# Substitutions in an antibody Fv against a Spongiibacter HIT domain-containing protein

The target is a HIT domain-containing protein from Spongiibacter.

Target sequence: MSDCIFCQIVAGQLPCHEVYRDDQLLCFMDIAPASNGHCLIIPHEHHDDIFTMSDTLLAAVNQFAGRLAPILKAHCQADGIGVHQLNGAAAGQTVFHYHMHLIPAYPGQSIQIHGRAQGDPQQLADNATALREALATGN

Starting Fv, numbered sequentially along each chain: VH: QVQLVQSGAEVKKPGASVKVSCKASGYSFRGYPMHWVRQAPGQGLEWMGRIRPFNGEAKYAPRLQDRVTMTRDTSTSTVYMELSSLRSEDTAVYYCARDDTTGDWYWGQGTTVTVSS VL: DVVMTQSPLSLPVTLGQPASISCKSSQSLLNILGYNALNWFQQRPGQSPRRLIYEASYRDSGVPDRFSGSGSGTDFTLKISRVEAEDVGVYYCMQRVTTSWTFGQGTRLEIK

This is the structural model for those sequences.
């Protein structure tokens, strides 16, 4: 809907640090990252949460996550990638446009989904550029 | 590479309509909004509106909203802008432009529309 | 509509010298994400426009670092640290804080 922040990003009304875009999906840097390199994967089509997502669209999100995760892990020199989503206010969802988090993980560091400080805009831009370039090479 | 190729120049009479096409290639057509911007001779740039090729949703400049319609054909990767009830002040170069949220806007070559009696 | 006012409208400059263009808006351009929704475009003679700066201060890909944008709220500036011959053209600011985007009237940069 026009009030949704993620719909506004997809429509070009609000900016983002874009990592990847195709006919179905947009991937961009979270501006308040849980760790350096925290990305979001969203569909262009608005769904509040998982409960109205089609099987085809869910498959596209998960296939792209599988493609991005090793690249993100290497870029961030992470020990793992946390893949998270929250569906519904009771589960802690705060932006009601379906999205999947990819969060670089390190031993002894917990991941906070909420209440995070805003990231450095230059670091967000640099991360987006590096990930975009790595995805484009197909390596 | 991204390319936006527009239809050729048009000469129209007042009261007529014009439909300008913009064929996109080199990128995910459905994934990016397409904008239309016009420039009257010797004047500045005027944003006309944008369309989302994904679902056909368009938003128009309030000055033009009663006369402009934007559509797309996903099978040909083409966006159309139609302006009706033409007046002499609609004489301009019309540009399509692809919105890139982190990089350049890519612009078409422009389409000259001349409205004269 | 959000009114965008540029000054000067004509800017003759000596090669190698700095240039500065002001853009003022009739209302704040700060969006809900905390960024200033202002773009700068360059239009060289006979060419389509090219975006130089987005969100007031970020350079587009391939834009030389002699171009910089600054400002916040209602007052914005585009600077060229050392003007080159290829910089001749008209420069426009544009707001995107509302769904009805508007351009400034343009600043014509010329070599004197």
């Amino acid at each position: 809907m026009s009030d949704c922040i993620f719909c506004q990003i997809v429509a070009g009304q609000l900016p983002c640090h874009e990592v990847y875009r195709d006919d179905q999906l947009l991937c961009f840097m979270d501006i308040a990252p849980a760790s350096n390199g925290h990305c979001l994967i969203i569909p262009h089509e608005h769904h509040d949460d998982i409960f109205t997502m089609s099987d085809t669209l869910l498959a596209a999100v998960n296939q792209f996550a599988g493609r991005l995760a090793p690249i993100l892990k290497a870029h961030c020199q992470a020990d793992g990638i946390g893949v998270h989503q929250l569906n519904g206010a009771a589960a802690g969802q705060t932006v009601f446009h379906y999205h999947m988090h990819l969060i670089p993980a390190y031993p002894g560091q917990s991941i906070q989904i909420h209440g995070r400080a805003q990231g450095d805009p230059q670091q967000l831009a640099d991360n987006a550029t590096a990930l975009r370039e790595a995805l484009a090479t197909g390596n | 590479q991204v390319q936006l190729v527009q239809s050729g120049a048009e000469v129209k009479k007042p009261g007529a309509s014009v439909k300008v096409s913009c064929k996109a290639s080199g990128y995910s057509f459905r994934g990016y909004p397409m904008h239309w911007v016009r420039q009257a001779p010797g004047q500045g740039l005027e944003w006309m509106g944008r369309i989302r090729p994904f679902n056909g949703e368009a938003k128009y400049a309030p000055r033009l909203q009663d006369r402009v319609t934007m559509t797309r054909d996903t099978s040909t990767s083409t966006v159309y802008m139609e302006l009706s009830s033409l007046r002499s002040e609609d004489t301009a170069v019309y540009y399509c432009a692809r919105d890139d949220t982190t990089g350049d806007w890519y612009w078409g070559q422009g389409t000259t529309v001349t409205v004269s009696s | 509509d959000v009114v965008m006012t540029q000054s000067p409208l004509s800017l003759p400059v000596t090669l190698g010298q700095p240039a500065s263009i002001s853009c003022k808006s009739s209302q704040s351009l700060l969006n809900i994400l905390g960024y200033n929704a202002l773009n700068w475009f360059q239009q060289r003679p006979g060419q389509s426009p090219r975006r130089l700066i987005y969100e007031a201060s970020y350079r587009d890909s391939g834009v030389p670092d002699r171009f910089s944008g600054s400002g916040s709220g209602t007052d914005f500036t585009l600077k060229i640290s050392r003007v080159e011959a290829e910089d001749v053209g008209v420069y426009y600011c544009m707001q995107r804080v509302t769904t009805s985007w508007t351009f400034g009237q343009g600043t014509r940069l010329e070599i004197k």

Every structure and binding outcome here is a computational prediction, and none comes from an assay.

## 1. VH Thr102Met/Gly103Ile

The VH Thr102Met/Gly103Ile mutant looks like a large improvement in predicted binding over the start. VH Thr102 lies against target His17 and Glu18, whereas methionine covers Pro15, Cys16 and His17. VH Gly103 has no steady contact, but isoleucine reaches target Glu18 and Arg132. Elsewhere, VH Arg30 gains a salt bridge to target Asp23.

Burying more nonpolar surface probably helps, since even charged residues offer carbon stems to rest against, though neither substitution can take sole credit. This mutant becomes the incumbent, the design on which further substitutions are made.

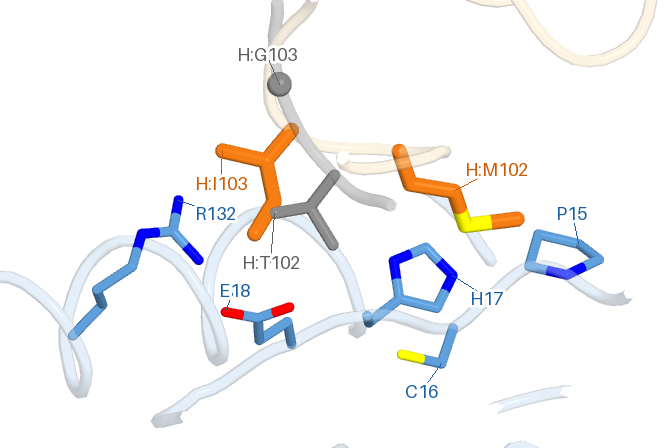
VH Thr102Met/Gly103Ile beside target Pro15 to Glu18 and Arg132, with old side chains gray, new ones orange and target residues blue. Each close-up shows one of several predicted models, with close polar atoms joined by dashes; some don't hold up in repeat predictions, and the text doesn't count them.

## 2. VH Ser28Lys/Ile103His

Assuming the incumbent acquires VH Ser28Lys/Ile103His, the complex is expected to be far less stable. VH Ser28 hydrogen-bonds to the backbone and side chain of target Asp23, a short-range job that lysine may be too long for. Histidine also makes VH 103 more polar. No reliable pose emerges to test either explanation.

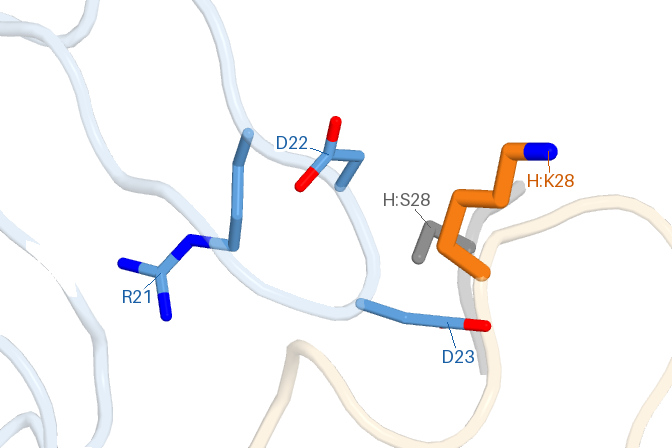
VH Ser28Lys beside target Arg21, Asp22 and Asp23.

## 3. VH Phe54Val

Per the model, VH Phe54Val probably lowers affinity. The phenylalanine ring rests on target His44 and Glu45, while valine only grazes Asp23. Backbone hydrogen bonds from VH Arg30 to target Asp23 and VL Val97 to target Gln13 also disappear. Valine is nonpolar but apparently lacks the necessary reach.

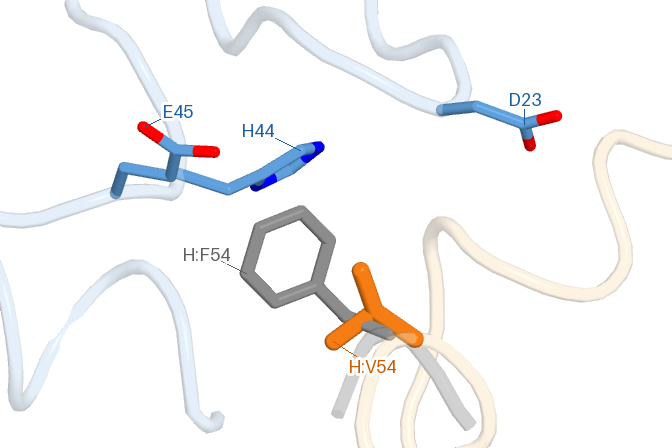
VH Phe54Val with target Asp23, His44 and Glu45.

## 4. VH Ser28Tyr/VL Thr98Tyr

Once VH Ser28Tyr/VL Thr98Tyr is in place, the Fv is predicted to bind far more loosely, with no dependable pose. VL Thr98 only brushes target Gln13, while VH Ser28 sits closely against target Asp22 and Asp23. An aromatic ring could crowd either site.

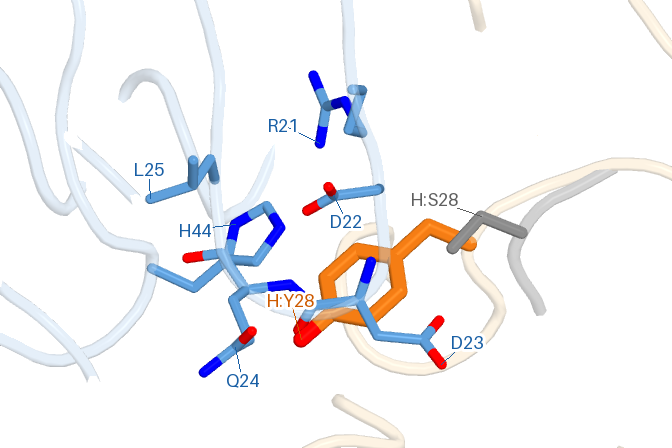
VH Ser28Tyr, overlaid on the incumbent's pose, near target Arg21 to Leu25 and His44.

## 5. VH Gly31Phe/Tyr32Ala/VL Tyr35Phe/Glu55Asp

For VH Gly31Phe/Tyr32Ala/VL Tyr35Phe/Glu55Asp, the computed verdict is binding much weakened relative to the incumbent. The substitutions remove the hydroxyls of VH Tyr32 and VL Tyr35, which hydrogen-bond to target Glu18 and His17 respectively. They also add bulk beside target Arg21 and shorten a side chain touching target Pro15. The mutant cannot be placed confidently, and the blame cannot be divided.

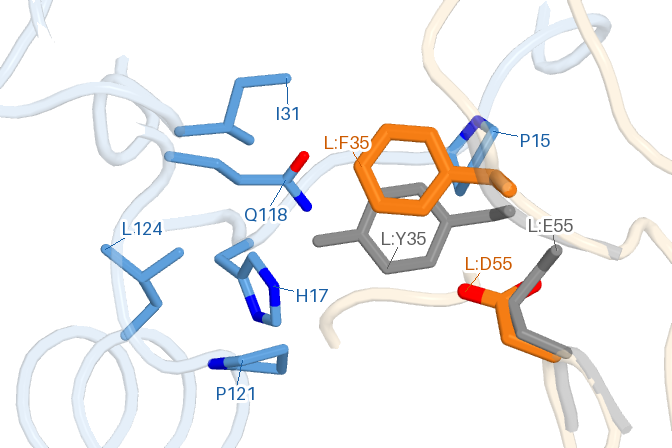
VL Tyr35Phe/Glu55Asp, overlaid on the incumbent's pose, near target Pro15, His17 and Pro121.

## 6. VL Arg96Pro

When VL Arg96Pro is introduced, the modelled complex is far weaker and its geometry uncertain. VL Arg96 hydrogen-bonds to the backbone of target Gly12 and, through its own backbone, to target Gln13. Proline has no hydrogen-bond donor and restricts loop shape, so it plausibly disrupts both links.

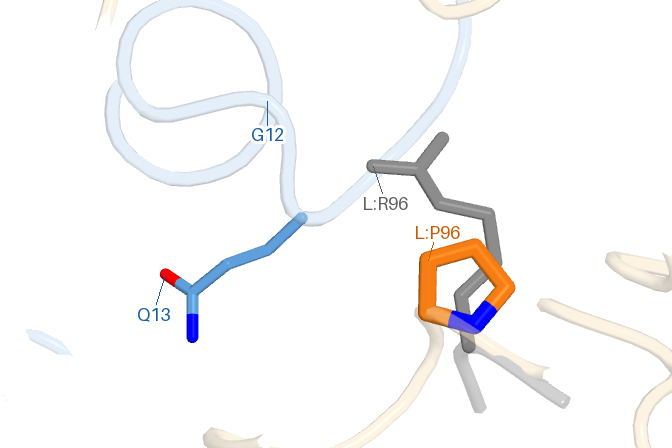
VL Arg96Pro with target Gly12 and Gln13.

## 7. VH Tyr32Ile/Thr101Phe

The VH Tyr32Ile/Thr101Phe mutant looks like a long step backward in predicted binding. Isoleucine cannot reproduce the hydrogen bond from VH Tyr32 to target Glu18 and may fit less well against target Arg21. Phenylalanine may be too large where VH Thr101 meets target Pro15. Without a trustworthy pose, these remain inferences.

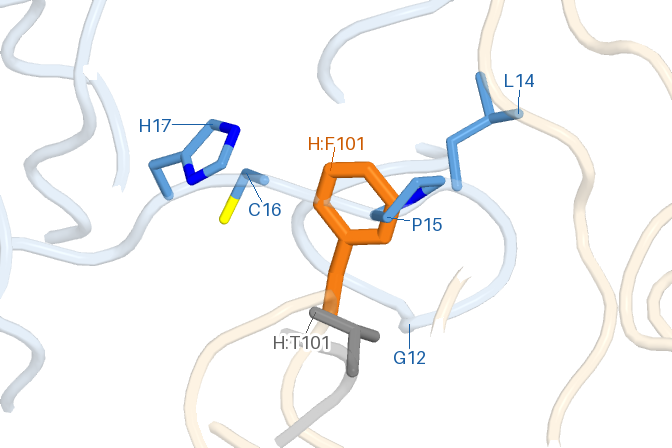
VH Thr101Phe, overlaid on the incumbent's pose, near target Gly12 and Leu14 to His17.

## 8. VH Ser28Tyr/VL Glu55Leu

Assuming the incumbent takes on VH Ser28Tyr/VL Glu55Leu, the complex is predicted to be much less stable, with no clear arrangement. Leucine replaces a charged residue against target Pro15, and tyrosine replaces the serine bonded to target Asp23. Another loss with a large residue at VH 28 casts suspicion on that position, though no mutant isolates it.

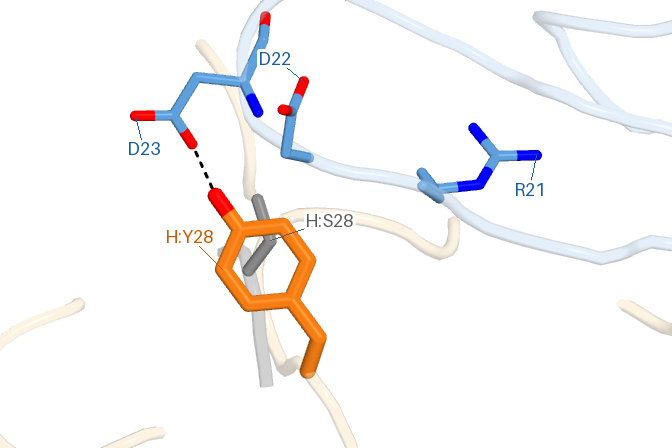
VH Ser28Tyr beside target Arg21, Asp22 and Asp23.

## 9. VH Arg30His/Gly31Thr

Per the model, VH Arg30His/Gly31Thr probably lowers affinity sharply, leaving the pose unresolved. Histidine, shorter and mostly neutral, is unlikely to keep the salt bridge from VH Arg30 to target Asp23. A branched threonine may disturb the backbone hydrogen bond from VH Gly31 to target Arg21.

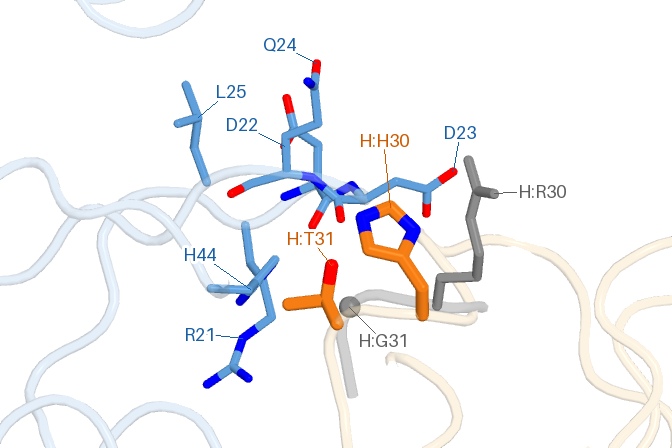
VH Arg30His/Gly31Thr, overlaid on the incumbent's pose, near target Arg21 to Leu25 and His44.

## 10. VH Phe54Ser

Once VH Phe54Ser is made, the Fv is expected to bind far more loosely, and no convincing pose remains. Small, polar serine offers little to replace the ring against target His44 and Glu45. Together with the valine result, this suggests that both size and nonpolar surface matter here.

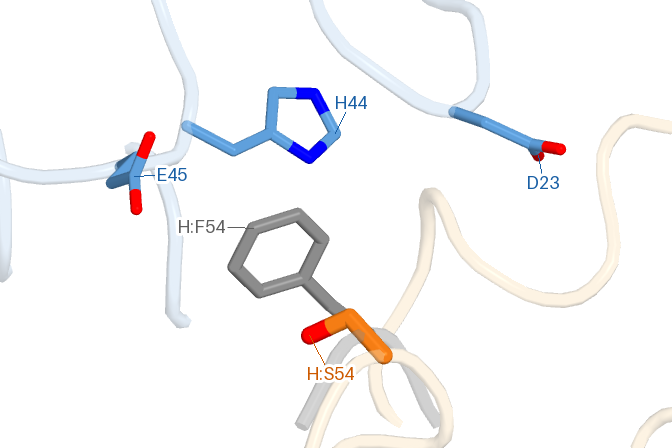
VH Phe54Ser with target Asp23, His44 and Glu45.

## 11. VH Tyr32Asp/Met102Trp/Ile103Lys/VL Asn31His

For VH Tyr32Asp/Met102Trp/Ile103Lys/VL Asn31His, the prediction is greatly weakened binding. Aspartate could repel target Glu18, lysine could repel target Arg132, and tryptophan could crowd target Pro15 to His17. The contact of VL Asn31 with target Leu14 may also suffer. The structure is too uncertain to distinguish these causes.

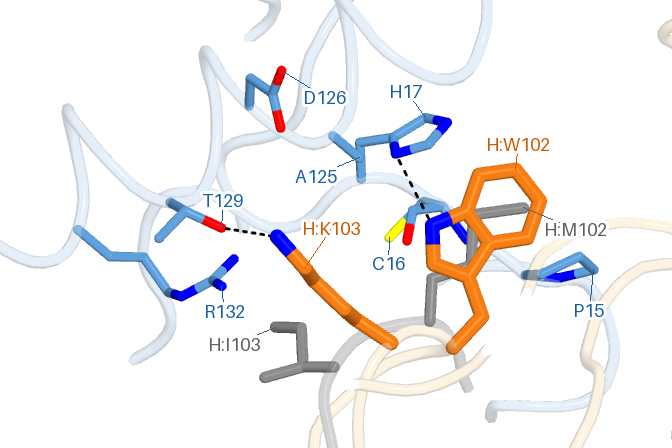
VH Met102Trp/Ile103Lys near target Pro15 to His17, Thr129 and Arg132.

## 12. VH Gly31Asn/Arg52Phe/VL Tyr35Thr/Arg96Phe

When VH Gly31Asn/Arg52Phe/VL Tyr35Thr/Arg96Phe is introduced, the computed complex is much weaker and lacks a settled pose. In the incumbent, VH Gly31, VL Tyr35 and VL Arg96 hydrogen-bond to target Arg21, His17 and Gly12 respectively, while VH Arg52 touches target Ala11. With so much disturbed, the loss says little about any single position.

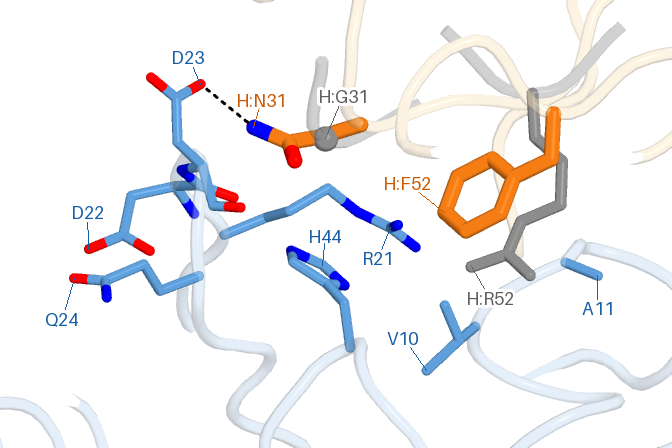
VH Gly31Asn/Arg52Phe near target Val10, Ala11 and Arg21 to Gln24.

## 13. VH Arg52Leu

The VH Arg52Leu mutant looks like a major improvement in predicted binding. Like arginine, leucine rests on target Ala11, and VH Phe54 now also reaches target Val10. This nonpolar patch of helix probably prefers a neighbor with no charge to bury.

The gain comes even though VL Val97 loses its backbone bond to target Gln13 and VH Asp100 now sits near the like-charged target Glu18. This mutant becomes the incumbent.

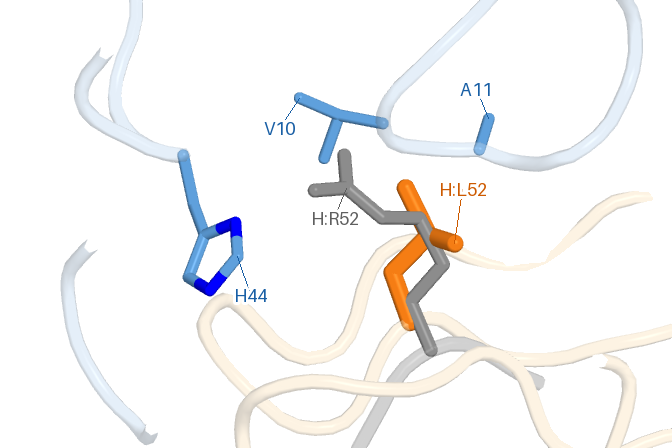
VH Arg52Leu with target Val10, Ala11 and His44.

## 14. VH Arg30Lys

Assuming the new incumbent acquires VH Arg30Lys, the complex is predicted to be about as stable as before. Both residues lie against target Asp23 and bond to it through their backbone, so either long, positive side chain seems adequate. Arginine stays.

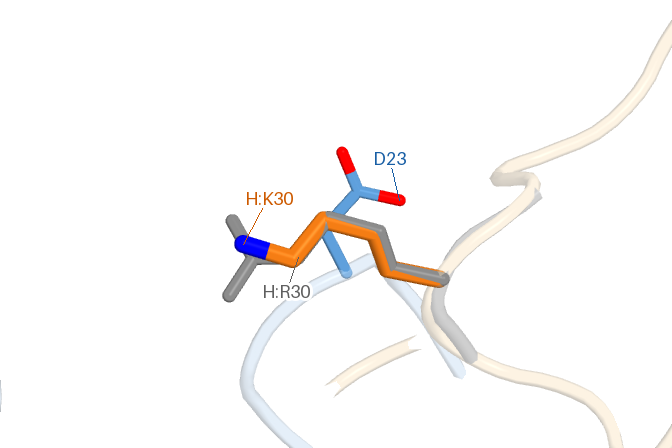
VH Arg30Lys beside target Asp23.

## 15. VH Asp100Ser/Met102Thr

Per the model, VH Asp100Ser/Met102Thr probably leaves affinity about the same. Serine turns the like-charge approach to target Glu18 into a hydrogen bond but gives up a salt bridge to target Arg21. Threonine loses methionine's contacts with target Pro15 and His17 but hydrogen-bonds to the Cys16 backbone. Gains and losses may cancel, and the incumbent stands.

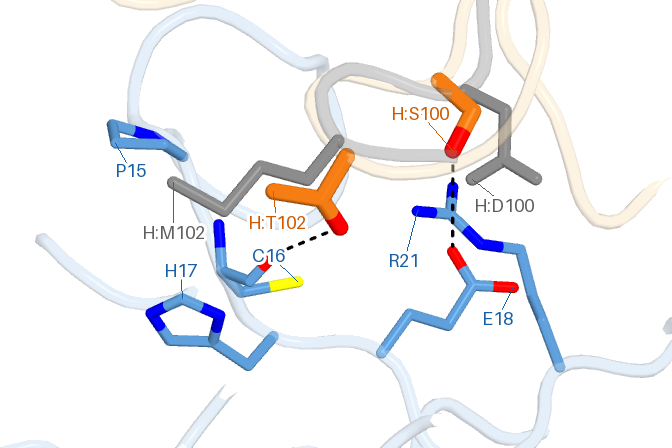
VH Asp100Ser/Met102Thr with target Pro15 to Glu18 and Arg21.

## 16. VH Gly31Gln

Once VH Gly31Gln is in place, the Fv is predicted to bind much more loosely, without a credible pose. This lone substitution agrees with the mutants carrying phenylalanine, threonine or asparagine here. The backbone bond to target Arg21 probably depends on glycine's small size or flexibility.

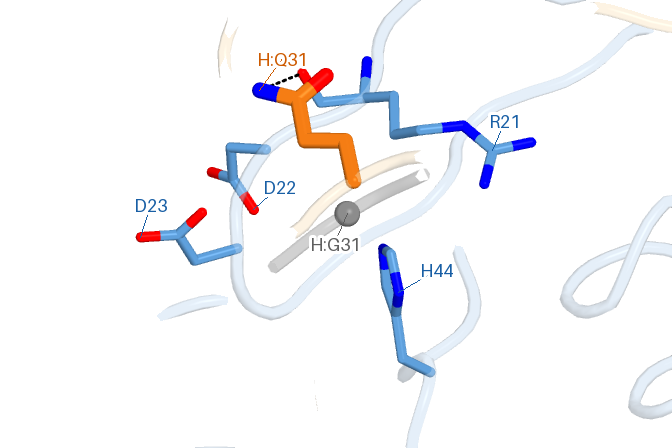
VH Gly31Gln near target Arg21 to Asp23 and His44.

## 17. VH Thr101Val/Ile103Leu/VL Leu33Phe/Val97His

When VH Thr101Val/Ile103Leu/VL Leu33Phe/Val97His is introduced, the modelled complex is tighter. Both VH replacements keep their predecessors' partners. VL Phe33 retains target Leu14 and Ile31, and adds Ile9, Pro15 and a backbone bond to Gln118. VL His97 makes a backbone bond to target Gln13, which valine only skims.

VH Phe29 gains a backbone bond to target Asp23, while VH Tyr32 loses its bond to target Glu18. VH Met102 and VL Glu55 lose touch with target Cys16 and Pro15 respectively. The new ring's wider nonpolar coverage may contribute, but the gain belongs to the whole set, which is carried forward.

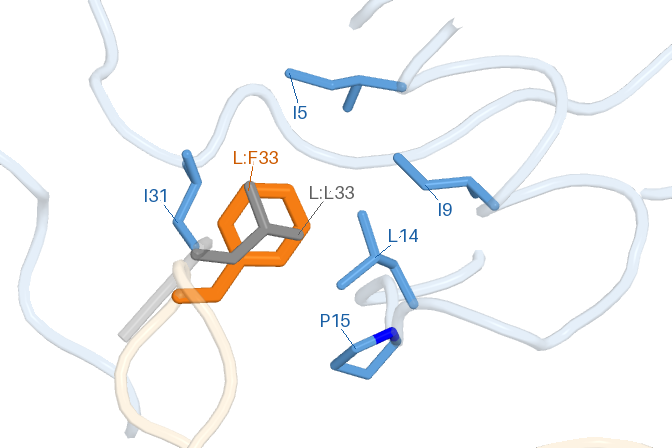
VL Leu33Phe among target Ile5, Ile9, Leu14, Pro15 and Ile31.

## What this target wants from a binder

The best design is mutant 17, predicted to bind far better than the start. In total it carries VH Arg52Leu/Thr101Val/Thr102Met/Gly103Leu and VL Leu33Phe/Val97His.

Final sequence: VH: QVQLVQSGAEVKKPGASVKVSCKASGYSFRGYPMHWVRQAPGQGLEWMGRILPFNGEAKYAPRLQDRVTMTRDTSTSTVYMELSSLRSEDTAVYYCARDDVMLDWYWGQGTTVTVSS VL: DVVMTQSPLSLPVTLGQPASISCKSSQSLLNIFGYNALNWFQQRPGQSPRRLIYEASYRDSGVPDRFSGSGSGTDFTLKISRVEAEDVGVYYCMQRHTTSWTFGQGTRLEIK

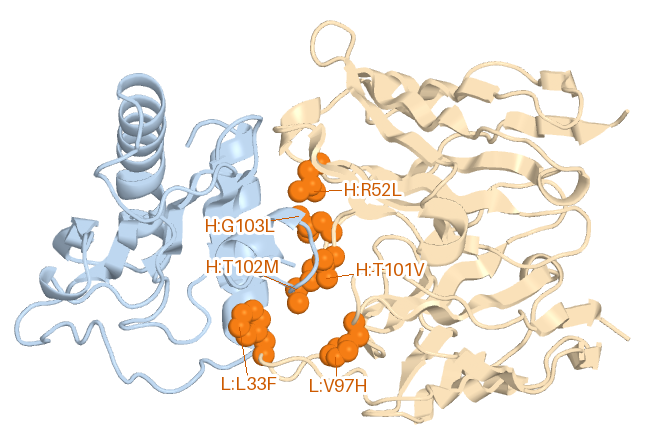
The final complex, with the target pale blue, the Fv pale orange and side chains that differ from the start as orange spheres.

The predictions favor nonpolar packing, most clearly leucine at VH 52 against target Ala11 and phenylalanine at VH 54 against target Val10, His44 and Glu45. Combined substitutions also support medium-sized nonpolar residues at VH 101 to 103, around target Pro15, His17, Glu18 and Arg132, and phenylalanine at VL 33 beside target Leu14.

Among the hydrogen-bonding positions, they favor glycine at VH 31 for target Arg21 and arginine at VL 96 for target Gly12. Arginine or lysine serves at VH 30 beside target Asp23. Less directly, they support keeping serine at VH 28 and tyrosine at VH 32 and VL 35.

They argue against adding a side chain at VH 31, shrinking VH 54 or placing proline at VL 96. Bulk at VH 28, large rings at VH 101 or 102, and histidine or lysine at VH 103 also look best avoided, though these appear only alongside other substitutions.